Mutations in a minibinder against a DUF1579 family protein

The target was a DUF1579 family protein from Rhodanobacteraceae, possibly a single domain of it.

Target sequence: MHRSPRAQRGATFALAALAGAAGLFARTAPAQADTAPTLAPLAGFVGHWHCEGRFANGKPIRSSESFTIELGGQWLHMRHADEPPNRYLADSWWGYDKVAKHFTATVFDDFGGDRRYTSIGWAGDTLTLENVATSGYLDRFAFQRHGDDAYRVTYTYRNRSGAWQLGDEQSCMRDAQMPRS

Starting binder sequence: MTTAEKLVKIVRKYEDDYDGLKDALQEFKKTLTTPEEKEIYDLAVMMVRNGYSPDEIAEALEQ

Predicted complex (target, then binder):
């Protein structure tokens, strides 16, 4: 069994003897150590976002969403927090299932439960998470990218008659005050 | 009462008590035994977290 025991290689950045590429020596770990290769398609989400939108009944929503790479690059952690008067809070963990060859997301929220979703990835500019049904209830999150600094997220569910309905929709813009990705 | 009717009573009773609503829904969840009951519950909780009024929830659950 082979493992890489030398995770902390950041000691010797000063080897500028390698030509004008010295400015590129700022890094210690390869990009892979920060994000597993299978999660690379999701890396554009990393950062902090302010979101504004509406529920289907027209009531406004304001929220924050943040995405960070966690647990050795294996998971993309998303936090959603509504601003008052709404109070909803959720954390989700997005990953990739190499056997099933699809992305996954598990949502934990302040109602005490968890919900699981899968996605086959990007279709054009849209990434759709569909729930893994544990009952007859079905729902979806569709994240539509609008360049590097904006996305729209649409939540839909299947009502009891079998028709898909809007739950809410938000337009999100990357926070200028937190330029990290 | 049906599962839908019980849930509507809960959301009406706790309309102005968000923490009480979450507690009541978590307790009610423990009584669910069938896939149909769980589906109705999931829909109700989704509508609560998406800001629907009790009347809107009642209409949706009783279709």
């Amino acid at each position: 069994m082979h493992r890489s025991p030398r995770a902390q290689r950041g000691a010797t950045f000063a080897l500028a003897a390698l030509a004008g590429a010295a400015g590129l020596f700022a890094r210690t770990a390869p990009a892979q150590a920060d994000t597993a290769p299978t999660l690379a398609p999701l890396a554009g989400f990393v950062g902090h976002w302010h979101c504004e939108g509406r529920f289907a009944n027209g009531k406004p929503i304001r929220s924050s969403e943040s995405f960070t790479i966690e647990l050795g690059g294996q998971w993309l952690h998303m936090r959603h927090a509504d601003e008052p008067p709404n109070r909803y809070l959720a954390d989700s963990w997005w990953g990739y299932d190499k056997v099933a060859k699809h992305f996954t997301a598990t949502v934990f929220d302040d109602f005490g439960g968890d919900r699981r979703y899968t996605s086959i990835g990007w279709a054009g500019d849209t990434l759709t998470l569909e729930n893994v049904a544990t009952s007859g209830y079905l729902d979806r999150f569709a994240f539509q990218r609008h360049g590097d600094d904006a996305y729209r997220v649409t939540y839909t569910y299947r009502n009891r008659s079998g028709a898909w309905q809007l739950g809410d929709e938000q337009s999100c813009m990357r926070d200028a005050q937190m330029p990290r990705s | 009462m049906t599962t839908a009717e019980k849930l509507v009573k809960i959301v009406r009773k706790y309309e102005d008590d968000y923490d009480g609503l979450k507690d009541a829904l978590q307790e009610f969840k423990k009584t669910l035994t069938t896939p149909e009951e769980k589906e109705i519950y999931d829909l109700a909780v989704m509508m609560v977290r998406n800001g629907y009024s009790p009347d809107e929830i009642a209409e949706a659950l009783e279709q």

All structures, and all gains, losses and ties in binding, were computed rather than measured.

Round 1. After mutation of binder Glu39 to Asn, in helix 3, predicted affinity decreased relative to the starting design. Glutamate had rested against target Gly136 and Tyr137. The shorter asparagine hydrogen-bonded to the Tyr137 backbone but left Gly136, while binder Ile40 and Leu43 lost target Arg160 and binder Asp42 lost target Ser135. New polar contacts elsewhere apparently did not repay this loosening of helix 3.

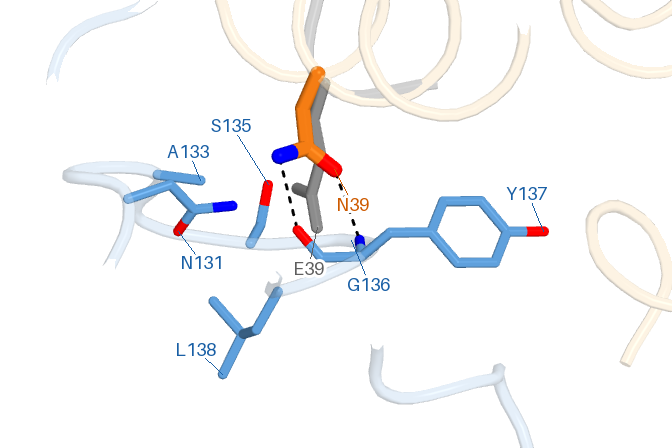
Glu39 to Asn near target Gly136 and Tyr137, with the old binder laid onto the new pose, the old side chain gray, the new one orange and target residues blue. Only one of the repeated predictions is pictured each time, with dashes for its possible hydrogen bonds; the text follows the consensus of the predictions, so the two can differ.

Round 2. Binder Val48 to Leu, in helix 3, was predicted to be unfavorable. Both side chains touched target Phe111, but with leucine the salt bridge from binder Asp19 to target Arg87 disappeared, as did the contact of binder Leu43 with target Tyr137. Leucine branches farther from the backbone than valine, and that shape may have disturbed the neighboring fit.

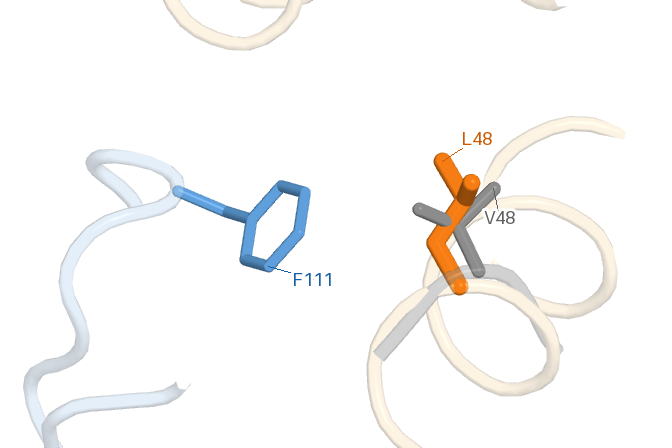
Val48 to Leu beside target Phe111.

Round 3. The binder variant with Ile40 to Glu was no different from the running best in predicted binding. Isoleucine, in helix 3, had lain against target Arg160; glutamate kept that contact and added a salt bridge. Such a pair may earn little because both charges must give up some water to form it. The mutation was not kept.

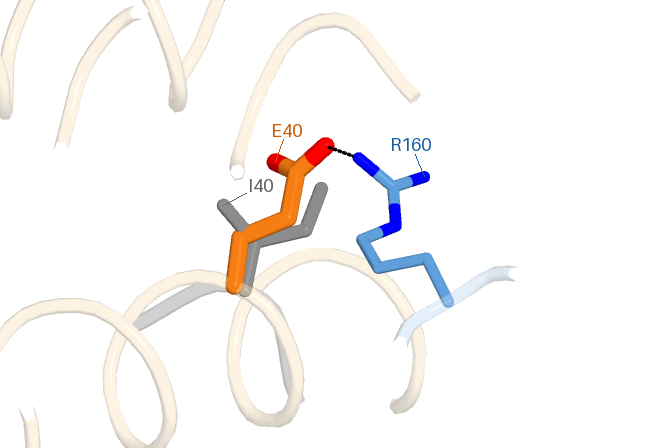
Ile40 to Glu beside target Arg160.

Round 4. With binder Asn50 to Thr and Leu61 to Asn, computed affinity came out even with the running best. In helix 3, threonine extended the contact with target Phe55 to Tyr155 and Gly167, and binder Gly51 gained a backbone hydrogen bond to target Asn57. In helix 4, position 61 lost its backbone hydrogen bond to target Arg160. Gains and losses may have canceled, and the starting design remained the running best.

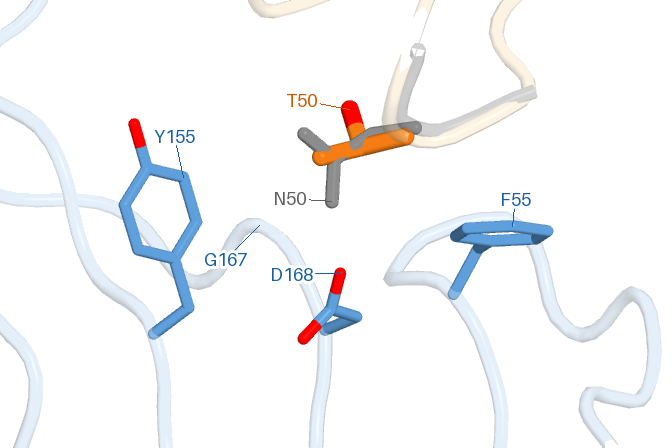
Asn50 to Thr among target Phe55, Tyr155, Gly167 and Asp168.

Round 5. The binder was altered by Lys29 to Ile, Lys38 to Tyr and Glu56 to Leu, and its modelled grip loosened. The lysines, in helices 2 and 3, had only grazed target Gly113 and Ser135, whereas Glu56, in helix 4, had hydrogen-bonded to target Asn57. None of the replacements found a lasting partner. The binder shifted, and its helix 3 lost contacts with target Ser135, Tyr137 and Arg160. No single mutation could be blamed.

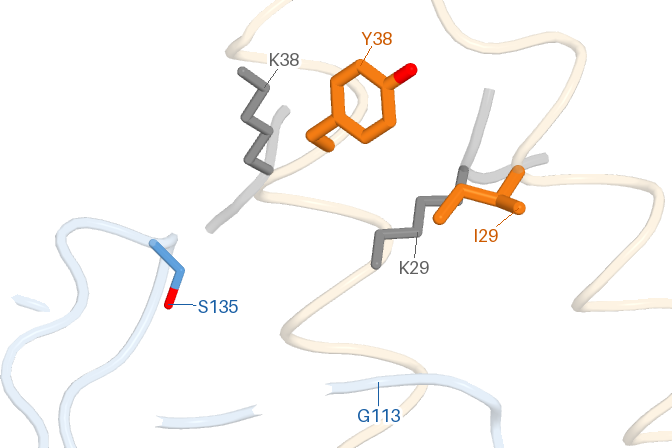
Lys38 to Tyr and Lys29 to Ile, with target Gly113 and Ser135.

Round 6. Following binder Pro35 to Asn and Gly51 to Gln, predicted affinity increased. Position 35, in helix 3, stayed at the fringe of the interface. In the loop after that helix, Gly51 had offered only a backbone hydrogen bond to target Lys59. Glutamine instead lay against target Phe55 and hydrogen-bonded to Asn86 through its side chain and to Asn57 through its backbone. A long amide suits such a mixed aromatic and polar surface, although its contribution was not isolated. Both mutations entered the running best.

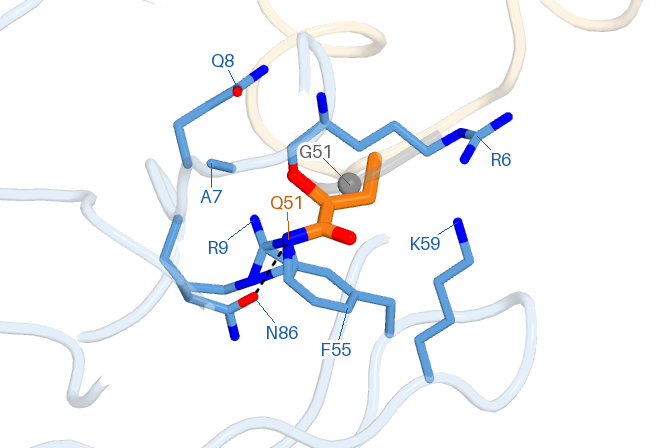
Gly51 to Gln near target Phe55, Lys59 and Asn86.

Round 7. Binder Glu39 to Pro, Met47 to Phe and Asn50 to Phe, all in helix 3, were together predicted to be strongly unfavorable. Phe47 reached target Tyr157, and Phe50 added target Tyr155 and Asp168 to its neighbors. Pro39, however, exchanged target Gly136 and Tyr137 for Ala133, and the binder moved. Proline lacks the backbone NH needed within a helix, making it a plausible culprit, though the bulky rings may also have contributed.

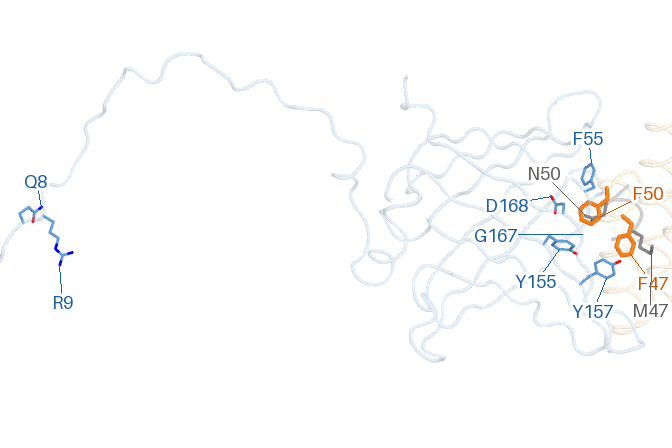
Asn50 to Phe and Met47 to Phe near target Phe55, Tyr155 and Tyr157.

Round 8. The binder variant with Tyr52 to Phe was predicted to bind more strongly than the running best, and replaced it. This loop tyrosine had hydrogen-bonded to target Tyr157 and the Leu166 backbone. Without the hydroxyl, the ring settled against target Tyr157 and Gly167, and the binder repositioned, bringing its Lys29 against target Gly112 and its Glu36 against target Ser135. The hydrogen bonds may have held the binder in a poorer position than simple ring contact allowed.

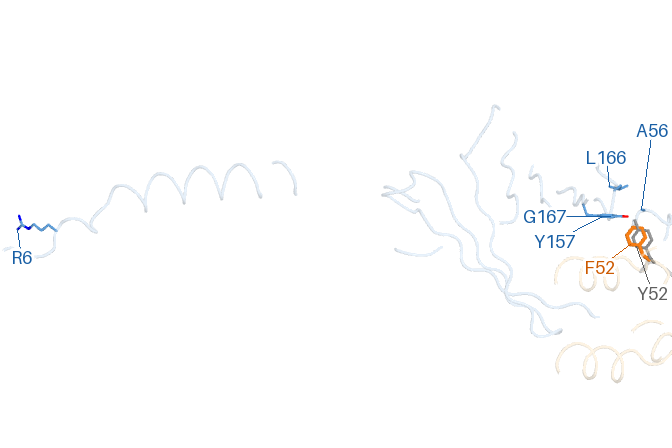
Tyr52 to Phe near target Tyr157, Leu166 and Gly167.

Round 9. With binder Lys29 to Ser and Glu39 to Val, predicted affinity came out far behind the running best. In the repositioned binder, Glu39 had touched target Ala133, Ser135 and Tyr137 and hydrogen-bonded to Thr134 and Ser135. Valine, short and nonpolar, retained only Tyr137, while Ser29 gave up target Gly112. The lost hydrogen bonds offered a likely explanation, but the two mutations were not separated.

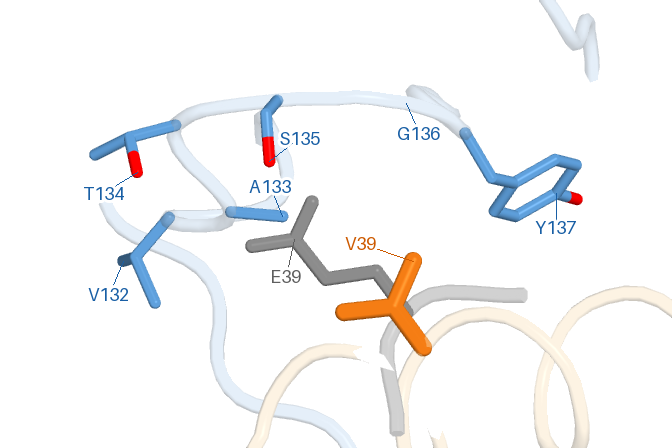
Glu39 to Val beside the target stretch from Val132 to Tyr137.

Round 10. The binder received Glu36 to Gln, Glu39 to Asp and Ala60 to Tyr, and its predicted hold on the target slackened. Neutral Gln36 forfeited the salt bridge to target Arg160. Asp39 kept the hydrogen bonds to the backbone of target Thr134 and Ser135 but no longer reached Tyr137. In helix 4, Tyr60 traded a backbone hydrogen bond to target Asn159 for side-by-side contact. Lost charge and shortened reach could each have mattered.

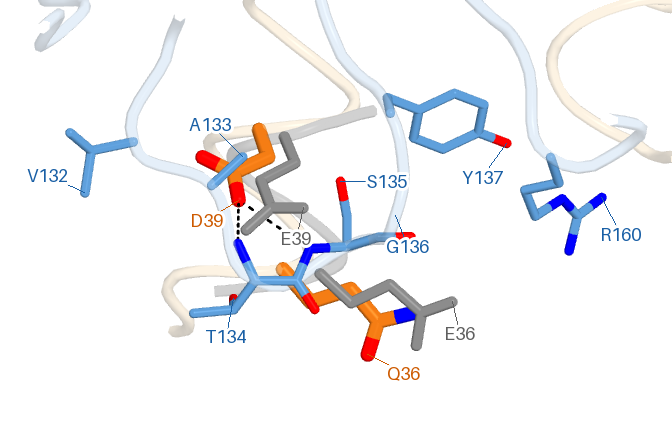
Glu39 to Asp and Glu36 to Gln near target Thr134, Ser135, Tyr137 and Arg160.

Round 11. After binder Val48 to Ile, computed affinity was maintained, and valine stayed. Isoleucine touched target Phe111 just as valine had. Unlike the leucine of round 2, both branch at the beta carbon, suggesting that shape mattered more here than size, although leucine was tested in an earlier design.

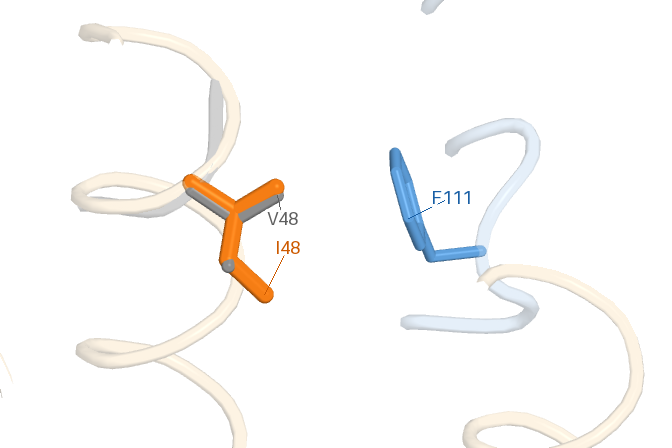
Val48 to Ile beside target Phe111.

Round 12. Binder Asp42 to Val, in helix 3, was predicted to be highly unfavorable. Either residue lay against target Arg115, but with valine, binder Lys38 lost its bonds to target Asp114 and binder Met46 lost target Phe141. A branched hydrocarbon probably suited these charged surroundings poorly, and valine is also a weak helix former.

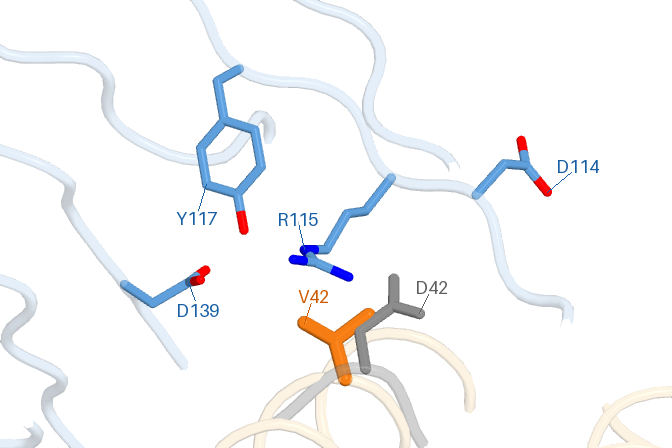
Asp42 to Val near target Asp114, Arg115 and Asp139.

Round 13. The binder variant with Lys38 to Arg, Asn50 to Lys and Glu59 to Tyr matched the running best in predicted binding and was set aside. Lys50 formed a salt bridge with target Asp168, while Arg38 lost the one lysine had made with target Asp114. Position 59, in helix 4, contributed little as either residue. One charge pair may simply have replaced the other.

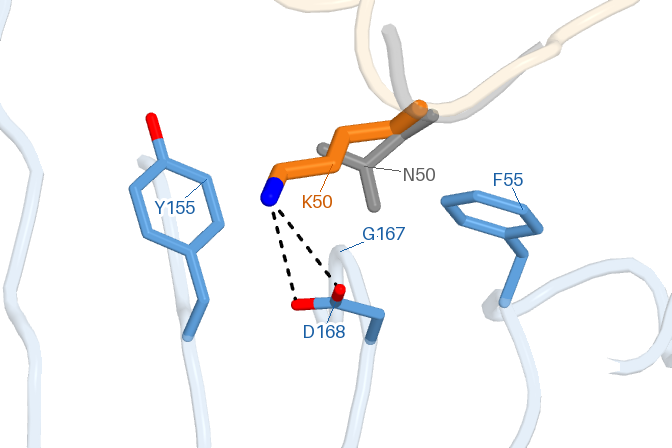
Asn50 to Lys among target Phe55, Tyr155, Gly167 and Asp168.

Round 14. With binder Asp19 to Glu and Asp42 to Asn, modelled affinity came out even, leaving the running best unchanged. Glu19, in helix 2, preserved the salt bridge to target Arg87. Asn42 remained against target Arg115 and hydrogen-bonded to the Asp114 backbone. Set beside round 12, this suggested that position 42 needed polarity more than charge. Binder Lys38 again lost target Asp114, so that loss alone was unlikely to explain the valine result.

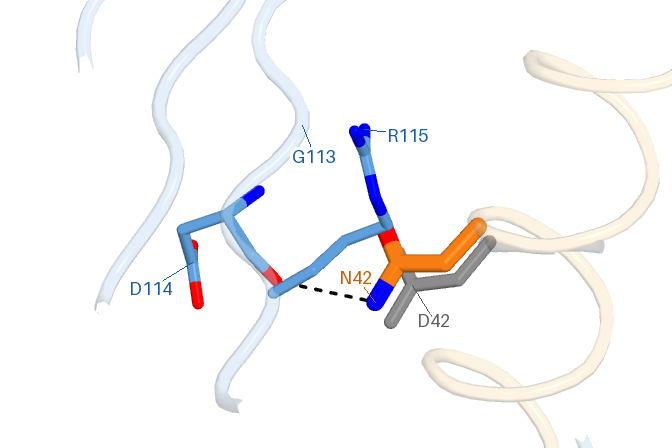
Asp42 to Asn near target Asp114 and Arg115.

Round 15. The binder was changed by Tyr18 to Gln and Ala60 to Tyr, and its computed grip weakened. Tyr18, in helix 2, had lain against target Arg87 and Phe111, whereas glutamine merely brushed Arg87. Tyr60 spread over target Arg158, Asn159 and Gln165 and hydrogen-bonded to the backbone of Tyr157 and Ala163. The missing ring at 18 may have outweighed these gains, but Tyr60 was also present in round 10 and could itself have been costly.

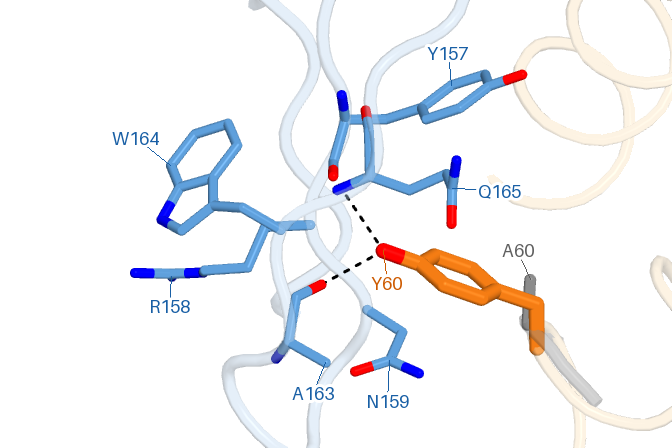
Ala60 to Tyr near target Tyr157, Arg158, Asn159, Ala163 and Gln165.

Round 16. Following binder Glu39 to Trp, predicted affinity held level, and glutamate was retained. Tryptophan gave up the hydrogen bonds to target Thr134 and Ser135 but covered Ser135, Gly136, Tyr137 and Arg160. The binder shifted, returning its Ile40 and Leu43 to target Arg160. Negative charge was thus dispensable at 39. Since every shorter residue there had appeared in a variant predicted to be weaker, reach seemed the likelier requirement.

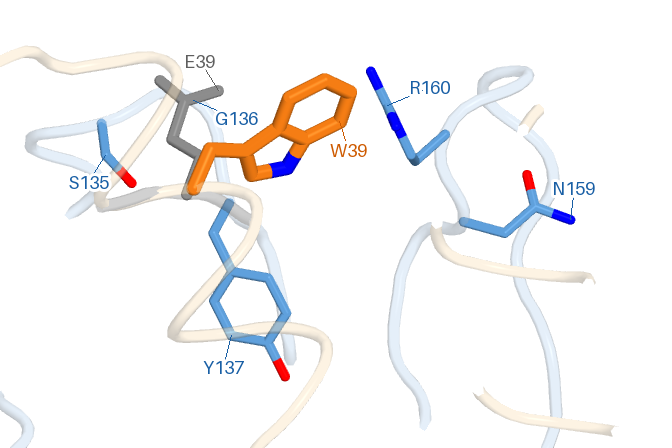
Glu39 to Trp near target Ser135, Gly136, Tyr137 and Arg160, with the old binder laid onto the new pose.

Round 17. Binder Val45 to Thr and Glu62 to Leu together had no predicted effect, and neither was kept. Threonine, nearly identical to valine in shape, preserved the helix 3 contact with target Phe111. Position 62, in helix 4, had no persistent target partner before or after.

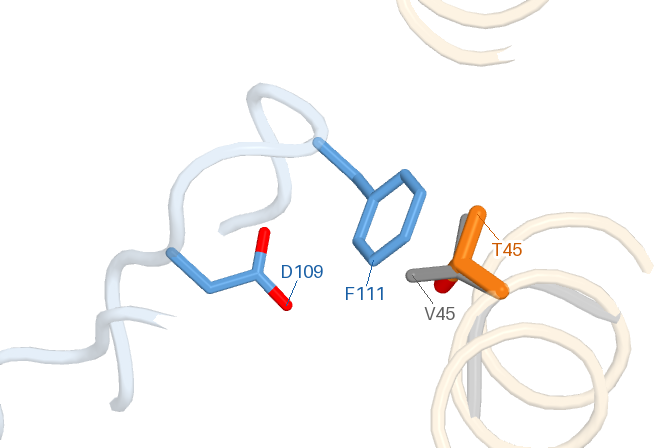
Val45 to Thr near target Asp109 and Phe111.

Round 18. The binder variant with Lys22 to Gln, Met46 to Ala and Asn50 to Glu was predicted to bind more tightly than the running best, and all three mutations were kept. Lys22, in helix 2, had paired with target Asp110 but sat near the like charge of Arg87. Glutamine removed that repulsion and hydrogen-bonded to the Asp110 side chain and backbone, while binder Tyr18 also bonded to Asp110. Ala46 exchanged target Arg115, Phe141 and Tyr155 for Tyr137. Glu50 reached target Tyr155 and hydrogen-bonded to the Asp168 backbone, despite their shared negative charge. The credit could not be divided.

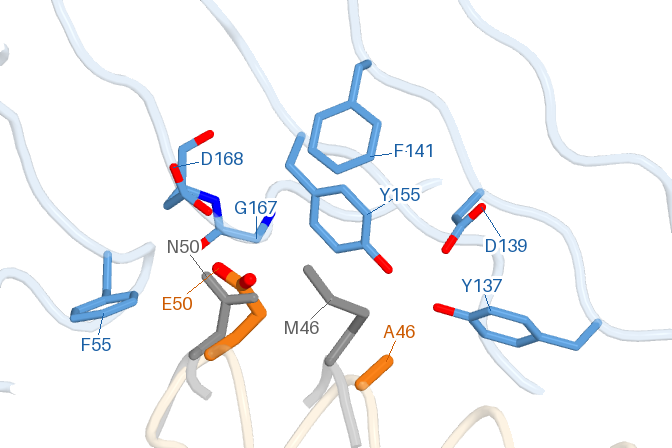
Asn50 to Glu and Met46 to Ala near target Phe55, Tyr137, Phe141, Tyr155 and Asp168.

The round 18 design was the best overall, with a confidently modelled interface and far better predicted binding than the start. It carried Lys22 to Gln, Pro35 to Asn, Met46 to Ala, Asn50 to Glu, Gly51 to Gln and Tyr52 to Phe.

Final binder sequence: MTTAEKLVKIVRKYEDDYDGLQDALQEFKKTLTTNEEKEIYDLAVAMVREQFSPDEIAEALEQ

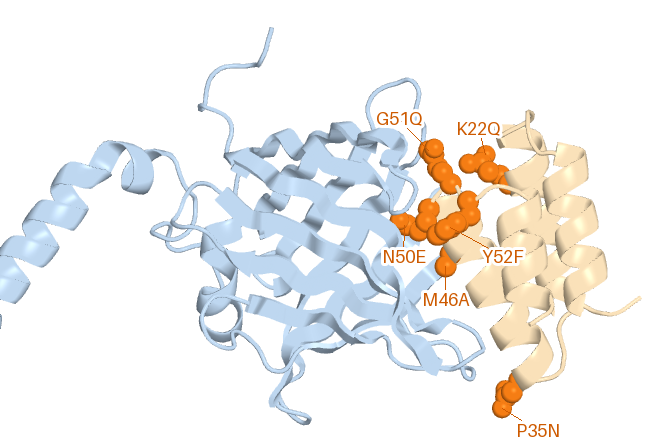
The final complex, with the target pale blue, the binder pale orange and side chains that differ from the start as orange spheres.

The predictions favored a binder that enclosed target Phe111 and met the polar residues around it. Binder Tyr18, Gln22, Leu25, Gln26, Val48 and Arg49 surrounded that ring, with valine or isoleucine preferred to leucine at 48. An aromatic residue at 18 and a neutral amide at 22 engaged target Asp110, and an acid at 19 paired with target Arg87.

Along helix 3, the models favored a long side chain at 39, either glutamate or tryptophan, and a small polar one at 42, facing the target loop around Ser135 and Tyr137. Binder Glu36, Ile40 and Leu43 held target Arg160, and binder Arg49, never varied, bonded to target Asp139 and Tyr155. Position 50 accepted several polar residues, and the best design had a small alanine at 46. In the following loop, the predictions favored glutamine at 51, beside target Phe55 and Asn86, and phenylalanine at 52, against target Tyr157. Only the latter gain was shown by a single mutation.

The predictions argued against valine at 42, leucine at 48 and short residues at 39, and more tentatively against proline within helix 3, removal of the ring at 18 and tyrosine at 60. Added salt bridges and hydrogen bonds did not reliably improve computed affinity.